The target is a BON domain-containing protein, possibly a single domain of it, with this sequence: MRYEIRVEGHLSETLAKAFPELSRVEMSGQTVLYGPVVDEAHLYGLLARCQSLGLRVVEMRRLPE

The binder is an antibody Fv, numbered sequentially along each chain, and it starts as: VH: QVQLVQSGAEVKKPGASVKVSCKASGYTFTDYDINWMRQAPGQGLEWMGWINTFNGLTKYADKFQGRVTFTLDTSISTAYMELSRLRSDDTAVYYCARQVSLPYGFDYWGQGTLVTVSS VL: DVVMTQSPLSLPVTLGQPASISCRSSQSLSENIGTSLLHWYLQKPGQSPQLLIYFASERASGVPDRFSGSGSGTDFTLKISRVEAEDVGVYYCMQNFHGDPTFGQGTKLEIK

Backbone model:
């Protein structure tokens, strides 16, 4: 399964290393984290990781396979 | 069927503004971002900017910053591009295209809108 | 800005023969997990562009398998195994990994 998580702001290189399984692109002060997600537990874990790092999640969507 | 239908051709004088519409159908409008491009006669494609159709966040290419505005009317699944202070070198075909997410390509394009700026 | 350079700019081809178009970027387009954010479009005469290839090598929906994309990093190639009359038009590469999306200058494919 592929997902995106859009967060507000720029993701520093240090913070990006907290998501080694994902890639990122940035536009206009919004960062899109995207990549493979194994199951729903992995997805919830990614969202919890965003919360614990203080990232403001704006959108989360499943992407075409 | 996914479709993006743009407003008709426009003829403008230098100093005027133009507003091009892009009406989407066949999909959930707010699930896809919209990008705007233009193509001067005989020239290549130039990216003008992007709008997130869910929250309205925009990015304008530096070349157009201060002259272009993107807006939405989500109730009719329509995106708008307004370009002000037109010059003769703004003569081009203007395109909207949808994008599922920032890393993806633009999978559907509008038919294009010719804007002619002549003195 | 990332500069995208296509070659050749003009490509006359005999029907049924292969064609190859090169696209080079001024910076690497490989992202963290190895995917390259490089996309190919075809603009047929009098039409709007259509997506052919995304992520360097993935064919868009409805694109014939005679089209293939390859490459990574800074060097990318679009190949047509057997050119048909409907393949005439201008081919553009585009990157959207670094900053604003940028297009190559285009390669005009013609039947000679």
């Amino acid at each position: 399964m592929r997902y995106e998580i859009r967060v507000e702001g720029h993701l520093s290189e240090t913070l990006a290393k907290a998501f080694p399984e994902l890639s990122r692109v940035e536009m206009s002060g919004q960062t899109v984290l995207y990549g493979p997600v194994v199951d729903e537990a992995h997805l919830y874990g990614l969202l919890a990781r965003c919360q614990s790092l203080g990232l403001r999640v704006v959108e989360m969507r499943r992407l075409p396979e | 069927q996914v479709q993006l239908v743009q407003s008709g051709a426009e003829v403008k004088k230098p100093g005027a503004s133009v507003k091009v519409s892009c009406k989407a159908s066949g999909y959930t409008f707010t699930d896809y971002d919209i990008n705007w491009m233009r193509q001067a006669p005989g020239q290549g494609l130039e990216w003008m900017g992007w709008i997130n159709t869910f929250n309205g966040l925009t990015k304008y290419a530096d070349k157009f910053q201060g002259r272009v505005t993107f807006t939405l009317d989500t109730s009719i699944s329509t995106a708008y591009m307004e370009l002000s202070r037109l010059r003769s070198d703004d003569t081009a075909v203007y395109y909207c295209a949808r994008q599922v997410s920032l890393p993806y390509g633009f999978d559907y394009w509008g038919q294009g809108t010719l804007v002619t700026v002549s003195s | 800005d990332v500069v995208m350079t296509q070659s050749p700019l003009s490509l006359p081809v005999t029907l049924g023969q292969p064609a190859s178009i090169s696209c080079r970027s001024s910076q690497s387009l490989s992202e963290n997990i190895g995917t390259s954010l490089l996309h190919w479009y075809l603009q047929k005469p009098g039409q709007s562009p259509q997506l052919l290839i995304y992520f360097a090598s993935e064919r868009a929906s409805g694109v014939p398998d005679r089209f293939s994309g390859s490459g990574s990093g800074t060097d990318f190639t679009l190949k047509i195994s057997r050119v048909e009359a409907e393949d005439v038009g201008v081919y553009y590469c585009m990157q959207n990994f670094h900053g604003d999306p940028t297009f190559g200058q285009g390669t005009k494919l013609e039947i000679k």

The site lies mainly on the target's strands, which present charged residues (R2, E4, R6, E59, R61) and largely nonpolar ones (V25, M27, V32, Y34). Loops add P20 to L22, S28, L63 and P64. All structures and effects here come from comparing computed models, and none is measured.

VH N52, in CDR-H2, hydrogen-bonds to target E59. If N to L at position 52 goes into the binder, is the complex predicted to be more or less stable?

Result: Far less stable, with no reliable pose. Leucine cannot hydrogen-bond through its side chain and probably suits this charged neighborhood poorly.

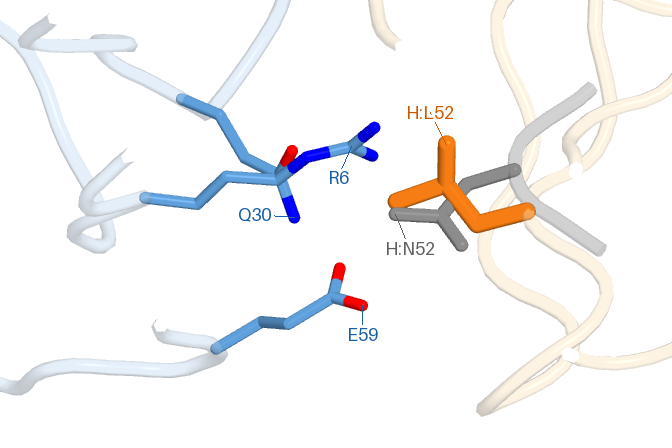
VH N to L at position 52, with the old side chain gray, the new one orange, and target R6, Q30 and E59 blue. Throughout, dashed lines are the polar contacts of just the one model drawn; the description keeps to bonds found in a majority of the models.

VL N32, in CDR-L1, hydrogen-bonds to the backbone of target P20 and L22 and rests against S23. For N to F at position 32, which way does predicted binding move?

Result: Sharply downward, and the binder's placement becomes uncertain. A bulky ring likely cannot replace a small polar group beside exposed backbone.

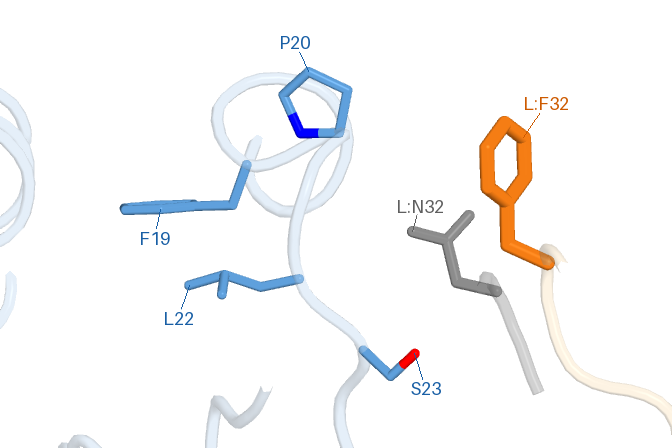
VL N to F at position 32, overlaid on the earlier pose, with target F19, P20, L22 and S23.

VL N96, in CDR-L3, only grazes target V25. Before N to I at position 96 goes on the order sheet, is it expected to hurt binding?

Result: Yes, predicted binding suffers greatly, and no dependable pose emerges. So slight a contact does not explain the loss; asparagine may help shape its own loop.

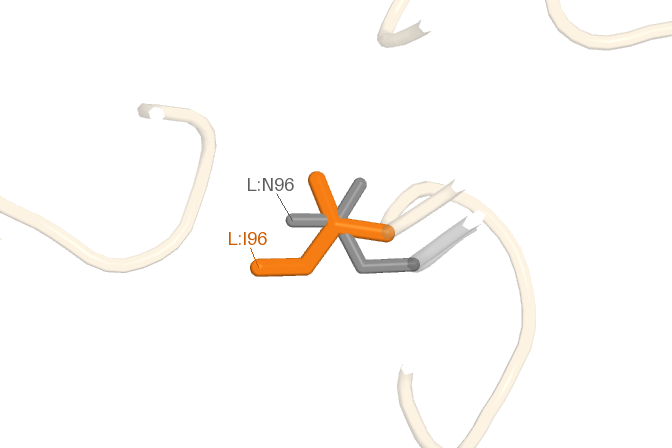
VL N to I at position 96, with no target residue near enough to draw.

VL F55, in CDR-L2, brushes target R2. Is the variant with F to K at position 55 predicted to bind more tightly or more loosely than the current lead, still the starting design?

Result: Much more loosely, and its contacts cannot be assigned. Placing a positive charge near target R2 is one possible cause.

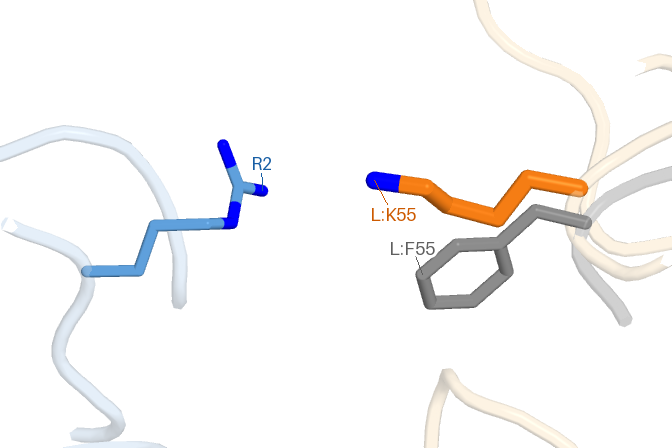
VL F to K at position 55, with target R2.

VH D33, in CDR-H1, forms a salt bridge with target R6. With D to Y at position 33, is the modelled complex more or less stable?

Result: Much less stable, without a trustworthy pose. Tyrosine probably leaves the arginine short of a countercharge and may crowd it.

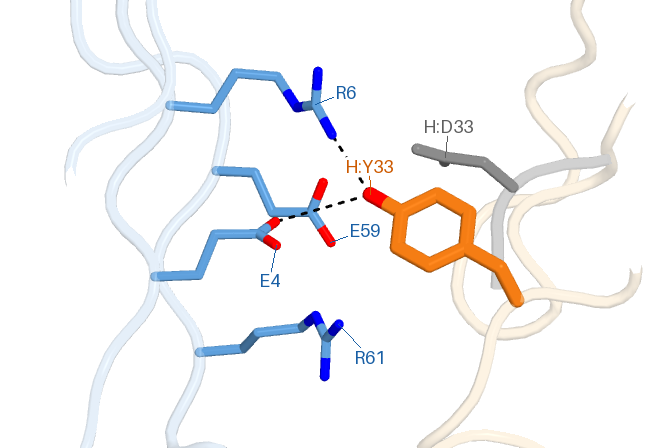
VH D to Y at position 33, with target E4, R6, E59 and R61.

VH W50, in CDR-H2, lies against target M27. For W to R at position 50, what is the direction of any change in predicted binding?

Result: Steeply downward, leaving the binding geometry unresolved. A broad aromatic face suits methionine, whereas arginine likely brings a charge that is costly to bury.

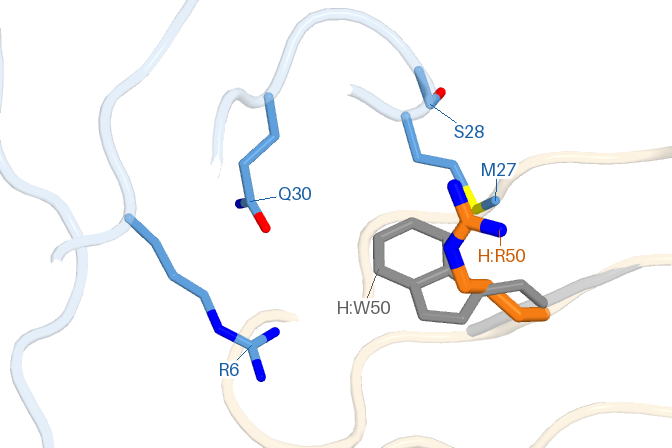
VH W to R at position 50, overlaid on the earlier pose, with target R6, M27, S28 and Q30.

VH L57, in CDR-H2, sits against target S28 and Q30. Does L to Q at position 57 hurt predicted binding?

Result: Yes, badly, and the model cannot place the binder with confidence. Although both target residues are polar, leucine's shape may matter more here than glutamine's ability to hydrogen-bond.

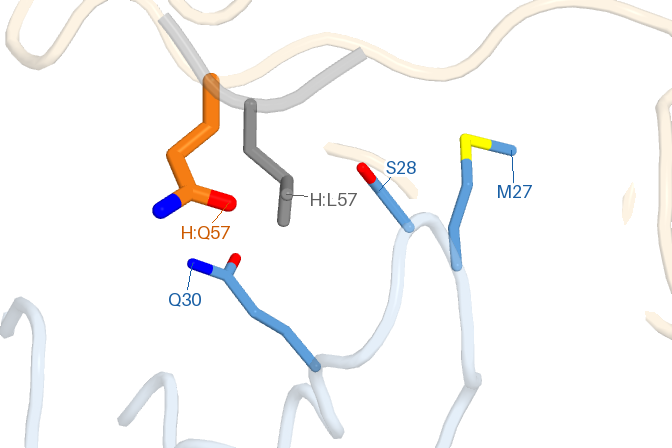
VH L to Q at position 57, with target M27, S28 and Q30.

VL I33, in CDR-L1, skims target P20 to S23 and P36. With I to H at position 33, is binding expected to be tighter or looser than in the current lead?

Result: Tighter, and this variant becomes the current lead. Histidine hydrogen-bonds to target S23 and the P20 backbone and packs against E21 and L22, so its polar ring seems to secure a loosely held loop. Elsewhere, VH D33 gains a salt bridge to target R61, while VH V100 and Y104 meet target L63 and P64, respectively.

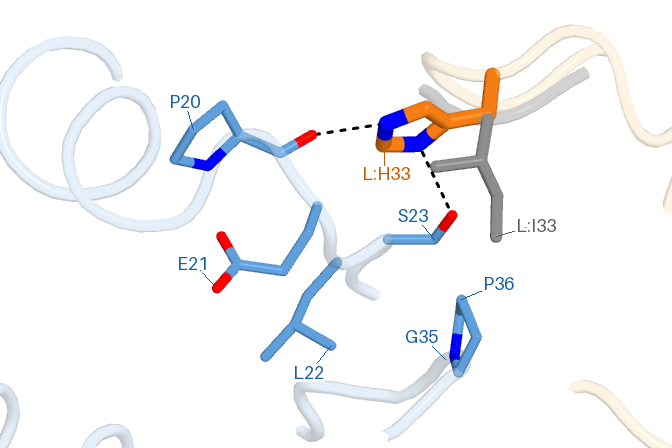
VL I to H at position 33, with target P20 to S23, G35 and P36.

VH L102, in CDR-H3, nestles against target V25, M27 and V32. If L to M at position 102 goes in, is the predicted complex more or less stable?

Result: Far less stable, with no convincing pose. Both residues are hydrophobic, so methionine's extra length and flexibility are the likelier problem.

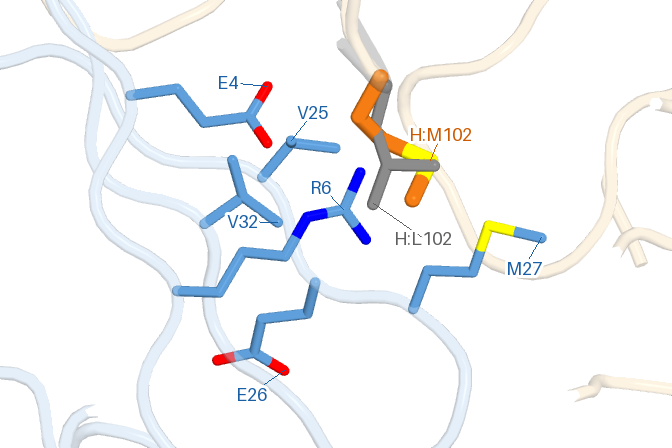
VH L to M at position 102, with target residues including V25, M27 and V32.

VH D33 now forms salt bridges with target R6 and R61. For D to L at position 33, which way does computed binding go?

Result: Far downward, and the arrangement of the complex is uncertain. Leucine is close to aspartate in size, so this loss and the one with tyrosine together point to the missing charge.

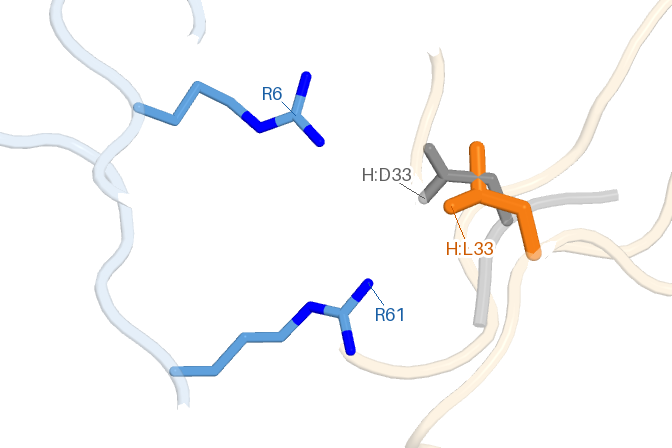
VH D to L at position 33, with target R6 and R61.

VL H33 hydrogen-bonds to target S23 and the P20 backbone and contacts E21 and L22. Before H to V at position 33 is ordered, is it expected to hurt binding?

Result: Yes, predicted binding suffers. Valine makes only glancing contact with target E21 and S23. The VH D33 bridge to target R61 also goes, as does some VH packing, though VH V100 gains a backbone hydrogen bond to target R6. Like isoleucine, valine probably falls short because it offers the loop no polar partner.

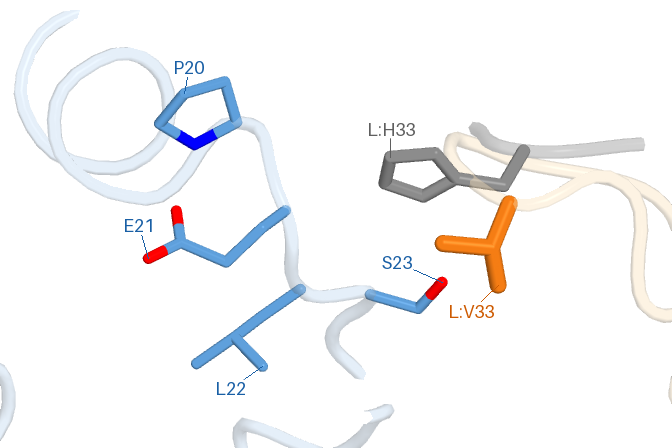
VL H to V at position 33, with target P20, E21, L22 and S23.

VH K59, in CDR-H2, leans on target M27. Is the variant with K to I at position 59 predicted to bind more tightly or more loosely than the current lead?

Result: Much more loosely, with no pose firm enough to interpret. Lysine's long chain may reach the methionine in a way that shorter, branched isoleucine cannot.

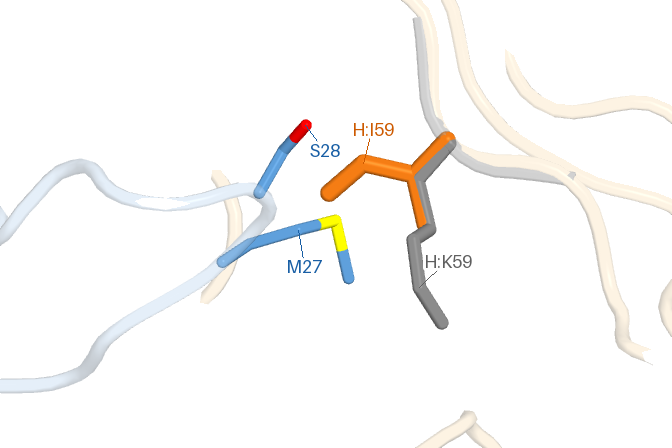
VH K to I at position 59, overlaid on the earlier pose, with target M27 and S28.

VH N52 still hydrogen-bonds to target E59. With N to D at position 52, is the modelled complex more or less stable?

Result: More stable, and the substitution joins VL H33 in the current lead. Aspartate forms salt bridges with target R6 and R61. These apparently outweigh having both VH D52 and D33 near the like charge of target E59, and losing the bond from VL N32 to the target L22 backbone.

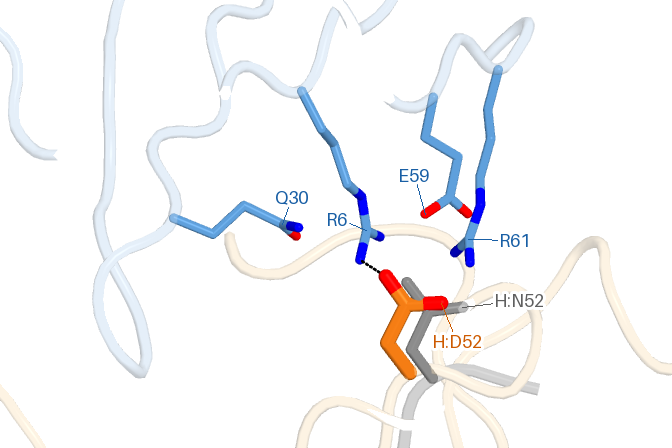
VH N to D at position 52, with target R6, Q30, E59 and R61.

VH W50 remains against target M27. For W to M at position 50, in which direction does predicted binding shift?

Result: Downward. Methionine still contacts target M27, but probably covers it less well than the broad ring. Farther away, VH Y104 loses a hydrogen bond to the target P64 backbone.

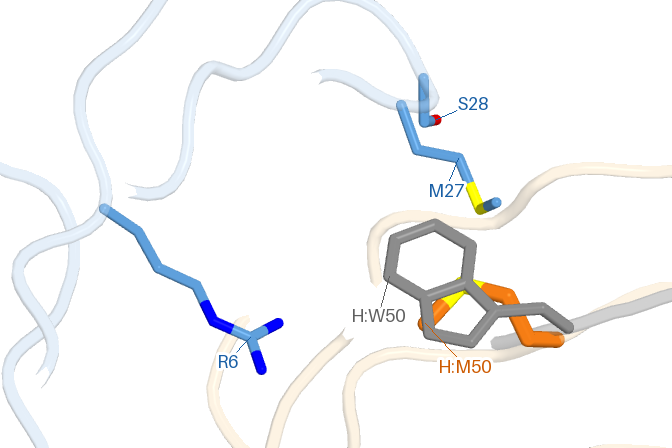
VH W to M at position 50, with target R6, M27 and S28.

VH L102 touches target V25, M27 and V32. Is L to P at position 102 expected to hurt binding?

Result: No, it improves predicted binding and is carried into the current lead. Proline keeps the contacts with target M27 and V32 but gives up V25. VH W50 gains packing with target S28, and VL E31 with target S23, while VH W47 leaves target M27 and VH Y104 loses its bond to the target P64 backbone. The compact ring may stiffen CDR-H3 in a suitable shape, which would also fit the poor showing of flexible methionine.

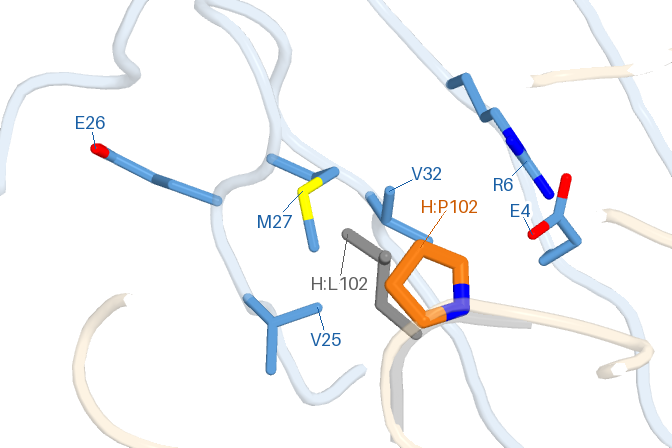
VH L to P at position 102, with target residues including V25, M27 and V32.

VH S101, in CDR-H3, hydrogen-bonds to target E4. Is the variant with S to A at position 101 predicted to bind more tightly or more loosely than the current lead?

Result: Far more loosely. Alanine scarcely reaches target E4, R6 and L63. VH T58 loses its backbone bond to target S28 and VH K59 its contact with target M27, although VL N32 regains its bond to target L22. The serine hydroxyl likely anchors the loop to the glutamate.

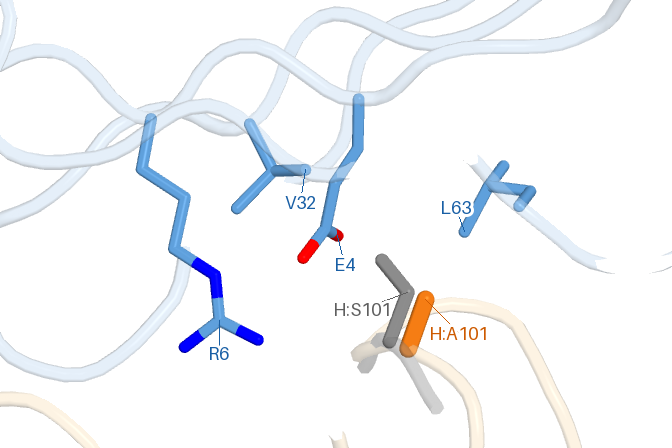
VH S to A at position 101, with target E4, R6, V32 and L63.

The best design overall combines VL I to H at position 33, VH N to D at position 52 and VH L to P at position 102. It is predicted to bind far better than the start, and its sequence is: VH: QVQLVQSGAEVKKPGASVKVSCKASGYTFTDYDINWMRQAPGQGLEWMGWIDTFNGLTKYADKFQGRVTFTLDTSISTAYMELSRLRSDDTAVYYCARQVSPPYGFDYWGQGTLVTVSS VL: DVVMTQSPLSLPVTLGQPASISCRSSQSLSENHGTSLLHWYLQKPGQSPQLLIYFASERASGVPDRFSGSGSGTDFTLKISRVEAEDVGVYYCMQNFHGDPTFGQGTKLEIK

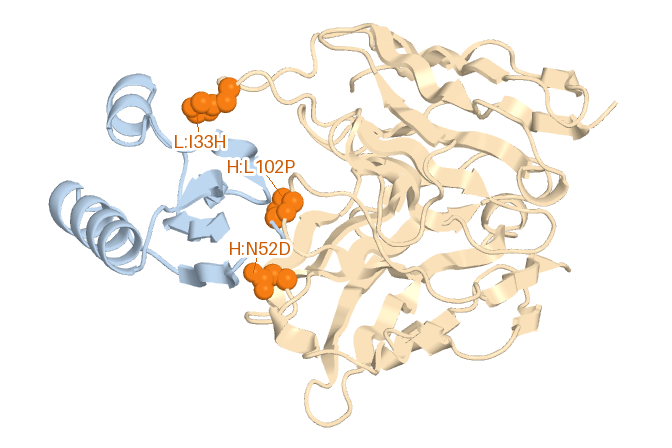
The whole final complex, with the target pale blue, the binder pale orange and the side chains that differ from the start as orange spheres.

The predictions favor aspartates at VH 33 and 52 to pair with target R6 and R61, and a hydroxyl at VH 101 for target E4. Around target M27 they favor closely fitted packing: a broad aromatic at VH 50, leucine at VH 57, long-chained lysine at VH 59 and compact proline at VH 102. Along target P20 to S23 they favor hydrogen-bonding side chains, with histidine at VL 33 and asparagine at VL 32.

They disfavor swapping these polar partners for hydrophobic residues, adding positive charge at VH 50 or VL 55, and putting methionine at VH 50 or 102. They also favor keeping VL N96 and F55, which show that a residue with little target contact is not necessarily free to change.